Reading antibody edits against a BON domain protein

The target, a BON domain protein from Collimonas fungivorans: MAGNPPSAAVSTAVDDSIITAKVKAGLLHSGDLKNLDLQVQTQNHEVTLSGFADNRAQVDTSIVVAKAVDRVTSVVNHIVIKK

The starting antibody Fv: VH: QVQLVQSGAEVKKPGSSVKVSCKASGGTFRILVISWVRQAPGQGLEWMGWIDIASGMKNYAQKFQGRVIITADESSNTAYMELNSLKSEDTAVYYCAKEQEDPPGSTTYSIAKAFEIWGQGTMVTVSS VL: DIVLTQTPLSLPVSLGDQASISCRSSQSLLDSNGNNALHWYLQKPGQSPKLLIYKASNRASGVPDRFSGSGSGTDFTLKISRVEAEDLGVYFCSQSLSGFRATFGAGTKLELK

Predicted starting complex, target first:
């Protein structure tokens, strides 16, 4: 667990906040995904997706939505398929 | 073992459009991520855009936004790149290329992917 | 955009020589997973590029072990331990750090003296 320098921490935190907002917007814009209860967290340009989906196709599309957002370098999938 | 075979060379007039095809074989088309990259004569390589076949999601380089259309047809295992309003500076070889895939069972998906397999290229010449 | 600067632009060699090509990035290519998003391709005359090295140091399938990649962050090197005739052509570095935008170095032409 590293403490960030003030200027670097602010820049990364701003980027991560913008990324989170864009990923959430992308998920809401996708008709297949907009009704899912998905959580989006971003740290150091890495997006973590969690929550629940109905099938694997929804999981795969959610990952691509996150990958498509500018400045994202990695996506971690913790989405659980309900059943 | 995936192979990408592109359509033949084209000669076009300024202001017209070109649509280049990229047919995949030897693998599962649906799981591919296909990029388009061009190379003007004697010049370097320039990325144009990509498509994720399964989801249909696509993005374009800002330079080509509004002029390029990337699509795919799963029934023919073919991706397409259409470039509109052609200019002489669009004279180039156009390549399709597939990204490396994540291992089965991955939970972490890195963006840092190389172009593992390339098509043979399609020369598009734009001249008056 | 991330700029990649290759040196030298032309590298004359004799067969059997060791060759070394540098790629320098305008910003760090190290991602949050510890991967360097830097790749090397060889383009032989009249052919499409062929992947040699991915993520700085990993050889692609079918690439001989005389090719090796090294470096991290902003400075990267491709080495050929003993140049063979089939190795002649133009070598490009490329980055794919994030999103949708790959960029490429200008290329290094490996050619016979």
């Amino acid at each position: 667990m590293a403490g960030n320098p003030p200027s670097a921490a602010v820049s990364t935190a701003v980027d991560d906040s913008i990324i989170t907002a864009k990923v959430k917007a992308g998920l809401l814009h996708s008709g297949d995904l907009k009704n899912l209860d998905l959580q989006v967290q971003t740290q150091n340009h890495e997006v973590t997706l969690s929550g629940f989906a109905d099938n694997r196709a929804q999981v795969d599309t959610s990952i691509v939505v996150a990958k498509a957002v500018d400045r994202v370098t990695s996506v971690v999938n913790h989405i659980v398929i309900k059943k | 073992q995936v192979q990408l075979v592109q359509s033949g060379a084209e000669v076009k007039k300024p202001g017209s459009s070109v649509k280049v095809s990229c047919k995949a074989s030897g693998g599962t088309f649906r799981i591919l991520v296909i990029s388009w990259v061009r190379q003007a004569p004697g010049q370097g390589l320039e990325w144009m855009g990509w498509i994720d076949i399964a989801s249909g999601m696509k993005n374009y380089a800002q330079k080509f936004q509004g002029r390029v259309i990337i699509t795919a047809d799963e029934s023919s295992n073919t991706a397409y790149m259409e470039l509109n309003s052609l200019k002489s500076e669009d004279t180039a070889v156009y390549y399709c290329a597939k990204e490396q895939e994540d291992p089965p069972g991955s939970t972490t998906y890195s963006i840092a992917k190389a172009f593992e397999i390339w098509g043979q290229g399609t020369m598009v010449t734009v001249s008056s | 955009d991330i700029v990649l600067t290759q040196t030298p632009l032309s590298l004359p060699v004799s067969l059997g020589d060791q060759a070394s090509i540098s790629c320098r990035s305008s910003q760090s290519l190290l991602d949050s997973n510890g991967n360097n998003a830097l790749h090397w391709y060889l383009q032989k005359p009249g052919q499409s590029p062929k992947l040699l090295i991915y993520k700085a140091s990993n050889r692609a399938s079918g690439v001989p072990d005389r090719f090796s990649g090294s470096g991290s962050g902003t400075d990267f090197t491709l080495k050929i331990s003993r140049v063979e005739a089939e190795d002649l052509g133009v070598y490009f570095c490329s980055q794919s750090l994030s999103g949708f935008r790959a960029t490429f170095g200008a290329g290094t032409k490996l050619e016979l003296k």

H: and L: mark the antibody's heavy and light chains, each numbered sequentially, and unprefixed residues are the target's. The site spans a helical face (R56 to A68), the following loop (V69 to T73) and a strand (S74 to N77). Initially, H:W50 and H:M57 rest on the helix, CDR-H3 pairs its backbone with T73, V75 and N77, and CDR-L3 meets A68, R71 and T73.

Every structure and binding outcome here is computed, not measured. Each mutant is built on and compared with the incumbent, the best design so far.

Would H:D52Y with L:D31G be a step backward for this binder? No, a predicted step forward, and both edits carry over. The tyrosine keeps the V64 contact and reaches T61, plausibly covering more helix, while L:G31 only grazes T73, as the aspartate did. H:D102 gains a salt bridge to K67. Neither edit can claim sole credit.

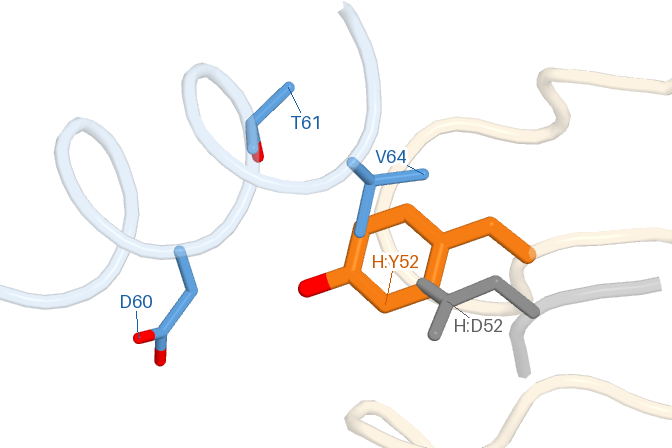
H:D52Y near D60, T61 and V64, with the old side chain gray, the new one orange and target residues blue. Only one of the repeated predictions is pictured each time, with dashes for its possible hydrogen bonds; a bond that most other predictions lack is treated as absent in the text.

Could you tell me whether H:Y52E with L:S98Y tends to improve or spoil binding? It spoils predicted binding badly. The glutamate loses T61, and L:Y98 adds packing on T73 but gives up serine's hydrogen bond to the R71 backbone. H:W50 and H:M57 also leave V64. Either edit could be responsible.

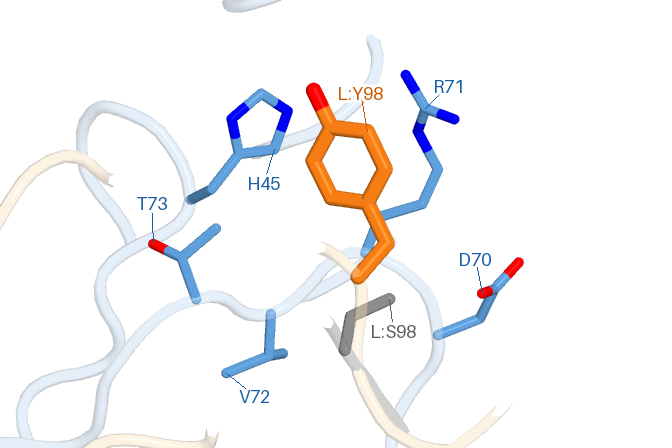
L:S98Y with H45, D70, R71, V72 and T73.

What would you expect L:G99Q with L:F100Q to do to binding strength? Probably weaken it. The phenylalanine lay against V64, K67 and A68, whereas its replacement meets D70, and L:Q99 merely brushes K67. A polar amide seems a poor cover for this largely nonpolar patch, though the edits' effects cannot be separated.

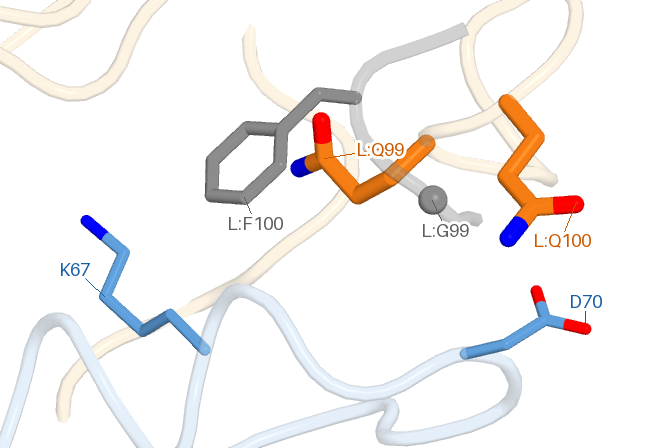
L:F100Q and L:G99Q with K67 and D70, the old binder laid onto the new pose.

Would H:D102Q be a step backward? Yes, predicted binding worsens. Aspartate formed a salt bridge with K67, while neutral glutamine finds no lasting contact, and H:Y109 also leaves K67. The charge pair apparently helps this incumbent.

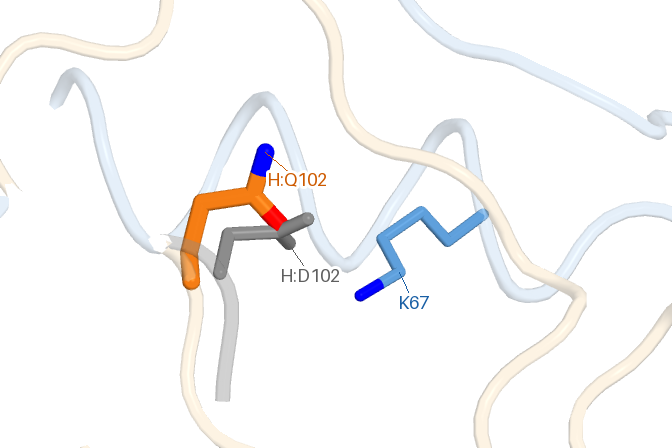
H:D102Q with K67.

Does L:G99L tend to improve or spoil binding? It is predicted to spoil it. Glycine sat lightly against K67, A68, V69 and V72. Leucine makes no stable contact, and H:W50 loses V64, suggesting that added bulk shifts the fit.

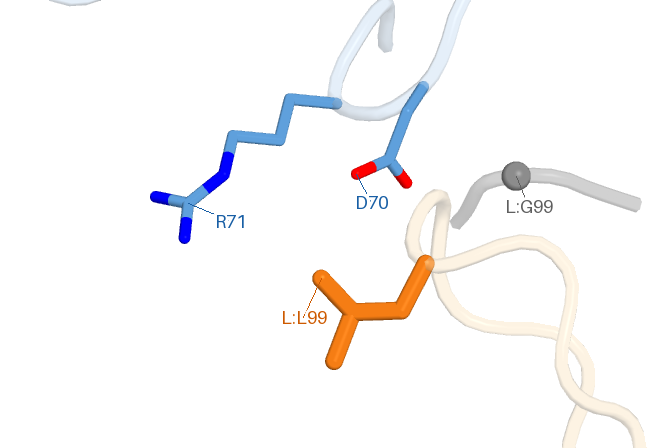
L:G99L with D70 and R71, the old binder laid onto the new pose.

What should L:S32A do to binding, if anything? Probably nothing, so the incumbent stays. Serine hydrogen-bonded to T73 and the N44 backbone. Alanine lets go of N44 but bonds to T73 through its own backbone, so the hydroxyl appears dispensable.

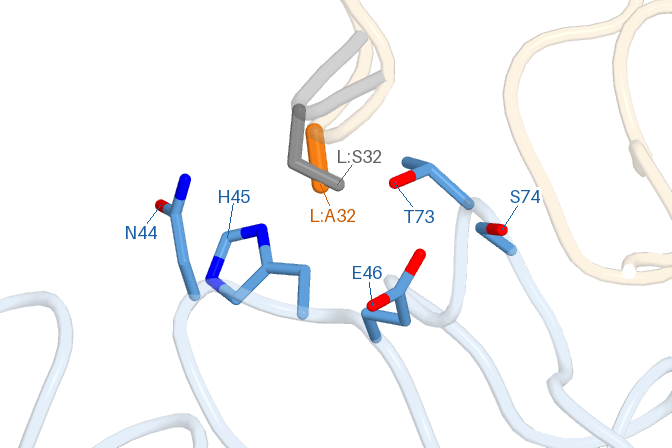
L:S32A with N44, H45, E46, T73 and S74.

Would L:G99A set the binder back? Yes, predicted binding worsens sharply. Alanine still grazes K67 and A68 but loses V69 and V72, while H:W50 and H:Y109 shed contacts. Perhaps even a methyl crowds this spot, or the loop needs glycine's backbone freedom.

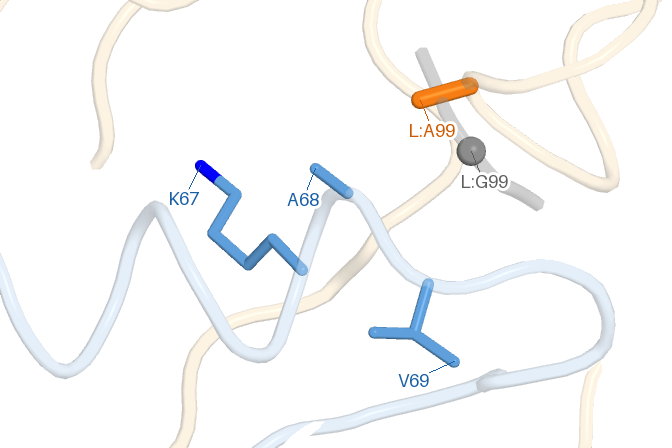
L:G99A with K67, A68 and V69.

Is L:G99I likely to improve or spoil binding? The prediction is that it spoils it. Of glycine's light contacts only K67 remains, and the H:D102 salt bridge and H:W50's packing on V64 disappear. Extra hydrophobic surface does not seem to repay the disturbance.

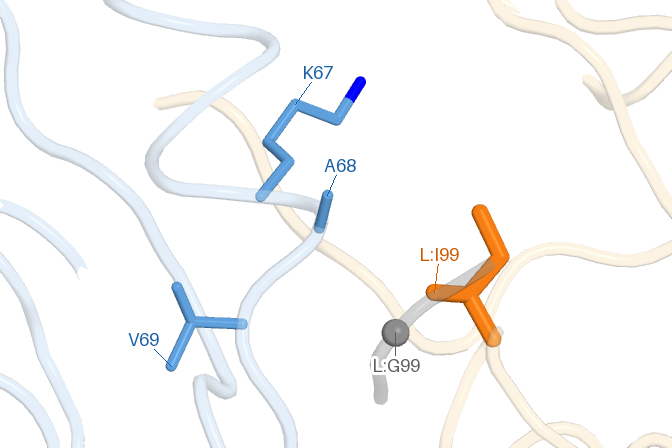
L:G99I with K67, A68 and V69.

What would you expect of H:Y52N? Probably much weaker binding. Tyrosine covered T61 and V64, and a small amide may do that poorly. The mutant yields no reliable bound structure, however, so its contacts cannot supply an explanation.

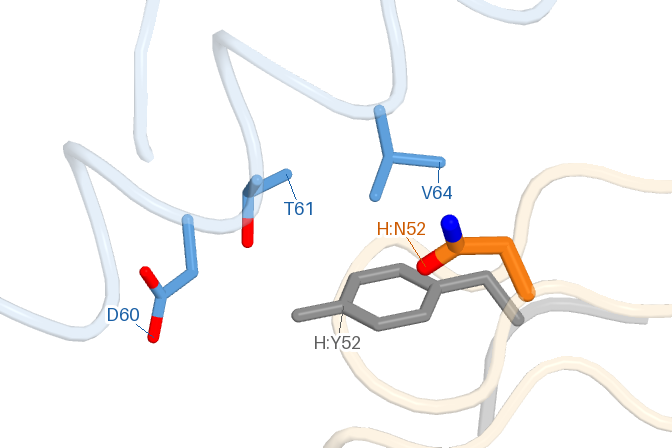
H:Y52N with D60, T61 and V64, the mutant laid onto the earlier design's pose.

Would H:R30S be a step backward? No, a large predicted step forward, making a new incumbent. Arginine had no consistent contact and serine only skims D60, but neighboring H:I31 now packs against D60, I63 and V64. Removing the long side chain may let CDR-H1 settle onto the helix. The gain comes despite losing the H:D102 salt bridge.

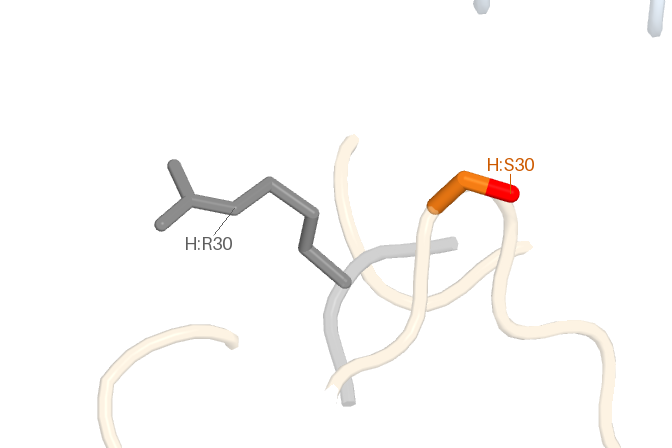
H:R30S, the old binder laid onto the new pose, with no target residue close enough to draw.

Do H:D102E and L:G99T together improve or spoil binding? They are expected to spoil it. H:E102 loses aspartate's faint touch on K67, L:T99 loses A68 and V69, and L:F100 leaves V64, although H:E99 gains a salt bridge to K67. The result fits a preference for glycine at L:99 without isolating it.

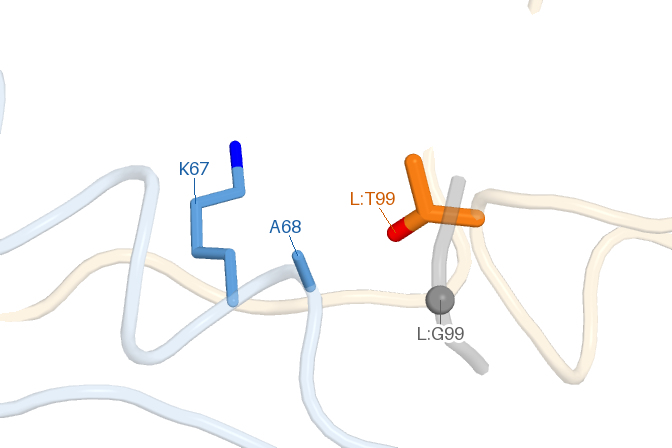
L:G99T with K67 and A68.

What would H:I31L with H:T107L do to binding strength? Probably weaken it greatly. H:L107 keeps the backbone bond to N77 and adds packing on V76, but H:L31 loses isoleucine's hold on D60, I63 and V64. Isoleucine's branching may suit the helix better, though either edit could contribute.

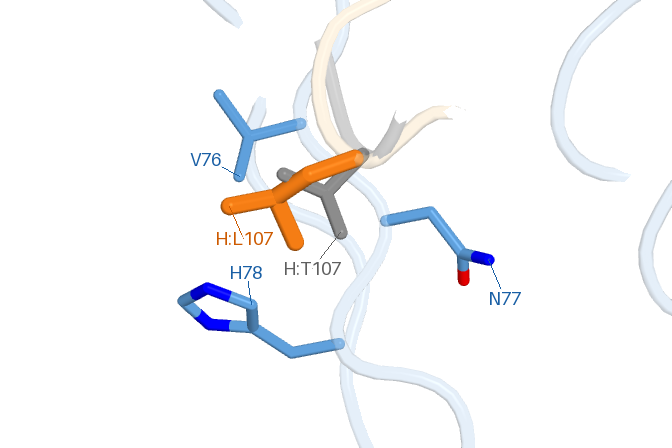
H:T107L with V76, N77 and H78.

Would H:I111T be a step backward? No, a predicted step forward, and it joins the incumbent. Threonine preserves the packing on K67, V72 and T73 and the backbone pairing with T73. Its hydroxyl adds hydrogen bonds to the V72 and T73 backbone, and H:S110 gains a backbone bond to K67. A branched, polar side chain seems well suited to this exposed stretch of main chain.

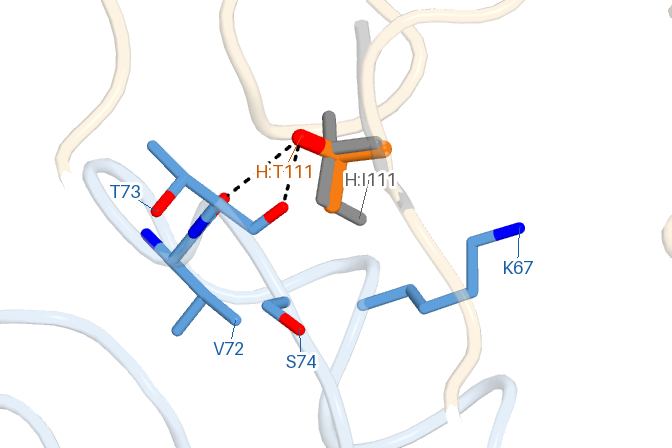
H:I111T with K67, V72, T73 and S74.

Does H:S30R with H:Y52D tend to improve or spoil binding? It seems to do neither in the prediction, and the incumbent stands. These reversions cost H:I31 its helix contacts and H:52 its reach to T61, while H:S55 picks up T61 and L:L97 regains T73. Those gains may compensate, but the contacts do not fully explain why undoing earlier edits costs so little.

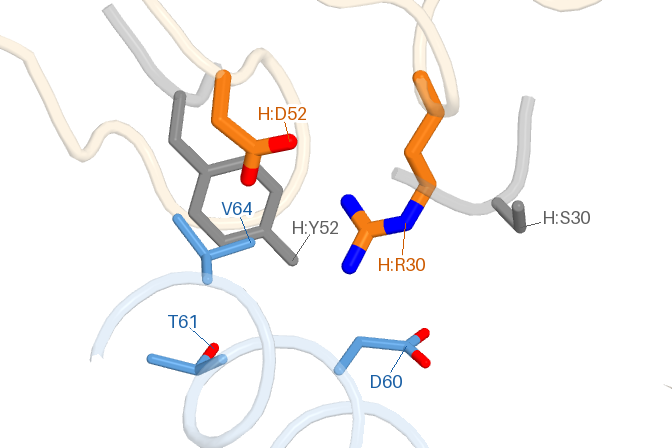
H:Y52D and H:S30R with D60, T61 and V64.

What might L:S32T do to binding? Probably nothing, so serine stays. Threonine retains the bonds to N44 and T73, adds another to N44 and packs on H45. As with alanine, changing the contacts at this edge appears to matter little.

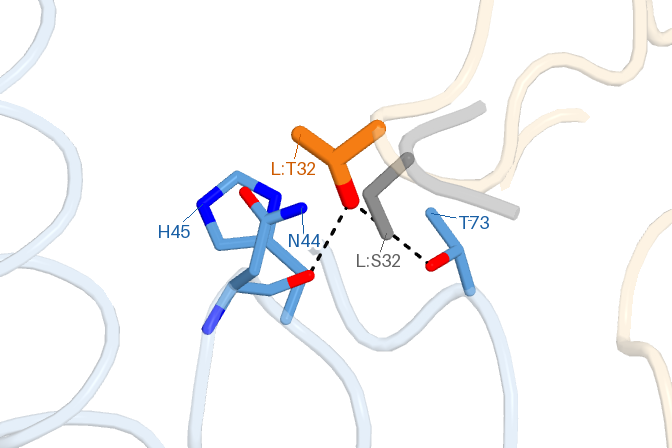
L:S32T with N44, H45 and T73.

Would L:G99V be a step backward? Yes, predicted binding falls steeply. Valine brushes K67 but loses A68 and V69, and neighboring L:S98 releases R71. The penalties at L:99 do not track size, which suggests that having any side chain is the difficulty.

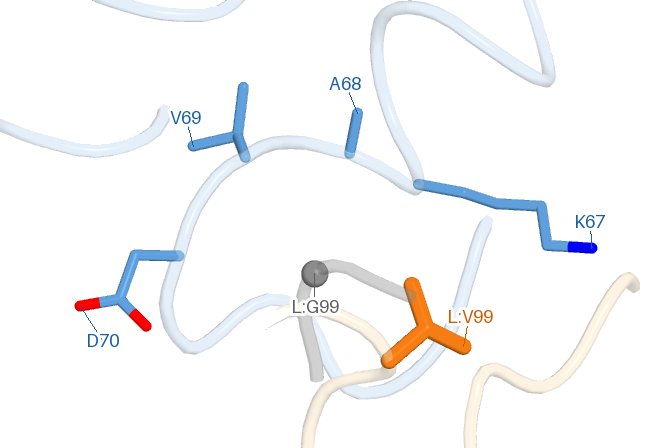
L:G99V with K67, A68, V69 and D70.

The best design overall carries H:R30S, H:D52Y, H:I111T and L:D31G. It has a confidently modeled interface and is predicted to bind far better than the start.

Its sequence: VH: QVQLVQSGAEVKKPGSSVKVSCKASGGTFSILVISWVRQAPGQGLEWMGWIYIASGMKNYAQKFQGRVIITADESSNTAYMELNSLKSEDTAVYYCAKEQEDPPGSTTYSTAKAFEIWGQGTMVTVSS VL: DIVLTQTPLSLPVSLGDQASISCRSSQSLLGSNGNNALHWYLQKPGQSPKLLIYKASNRASGVPDRFSGSGSGTDFTLKISRVEAEDLGVYFCSQSLSGFRATFGAGTKLELK

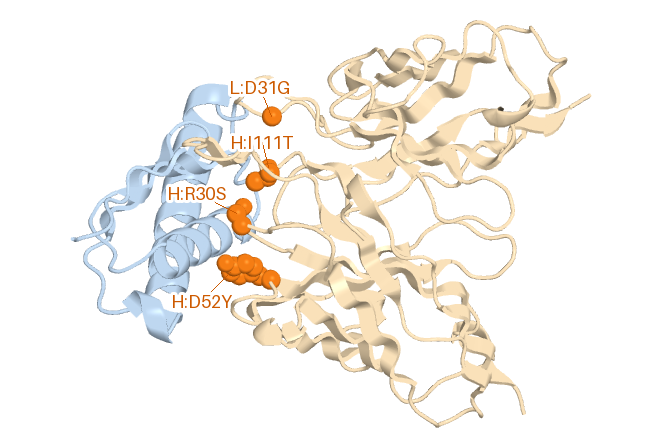
The final complex, target pale blue and binder pale orange, with side chains that differ from the start as orange spheres.

The predictions favor hydrophobic and aromatic cover for the helix around V64, supplied by H:I31, H:W50, H:Y52, H:M57 and L:F100. Serine at H:30 appears to help H:I31 make contact. Tyrosine at H:52 clearly beats asparagine, although aspartate is tolerated alongside H:R30 in a design carrying H:T111.

Along the loop and strand, they favor CDR-H3 backbone pairing through H:T107, H:Y109 and H:T111, with small hydroxyl side chains at H:111 and L:98 bonding to the target's backbone. L:32 accepts alanine, serine or threonine. Aspartate remains the preferred choice at H:102, though its salt bridge is not essential. Above all, the predictions argue against replacing L:G99, and against adding local contacts at the expense of the packing on the helix.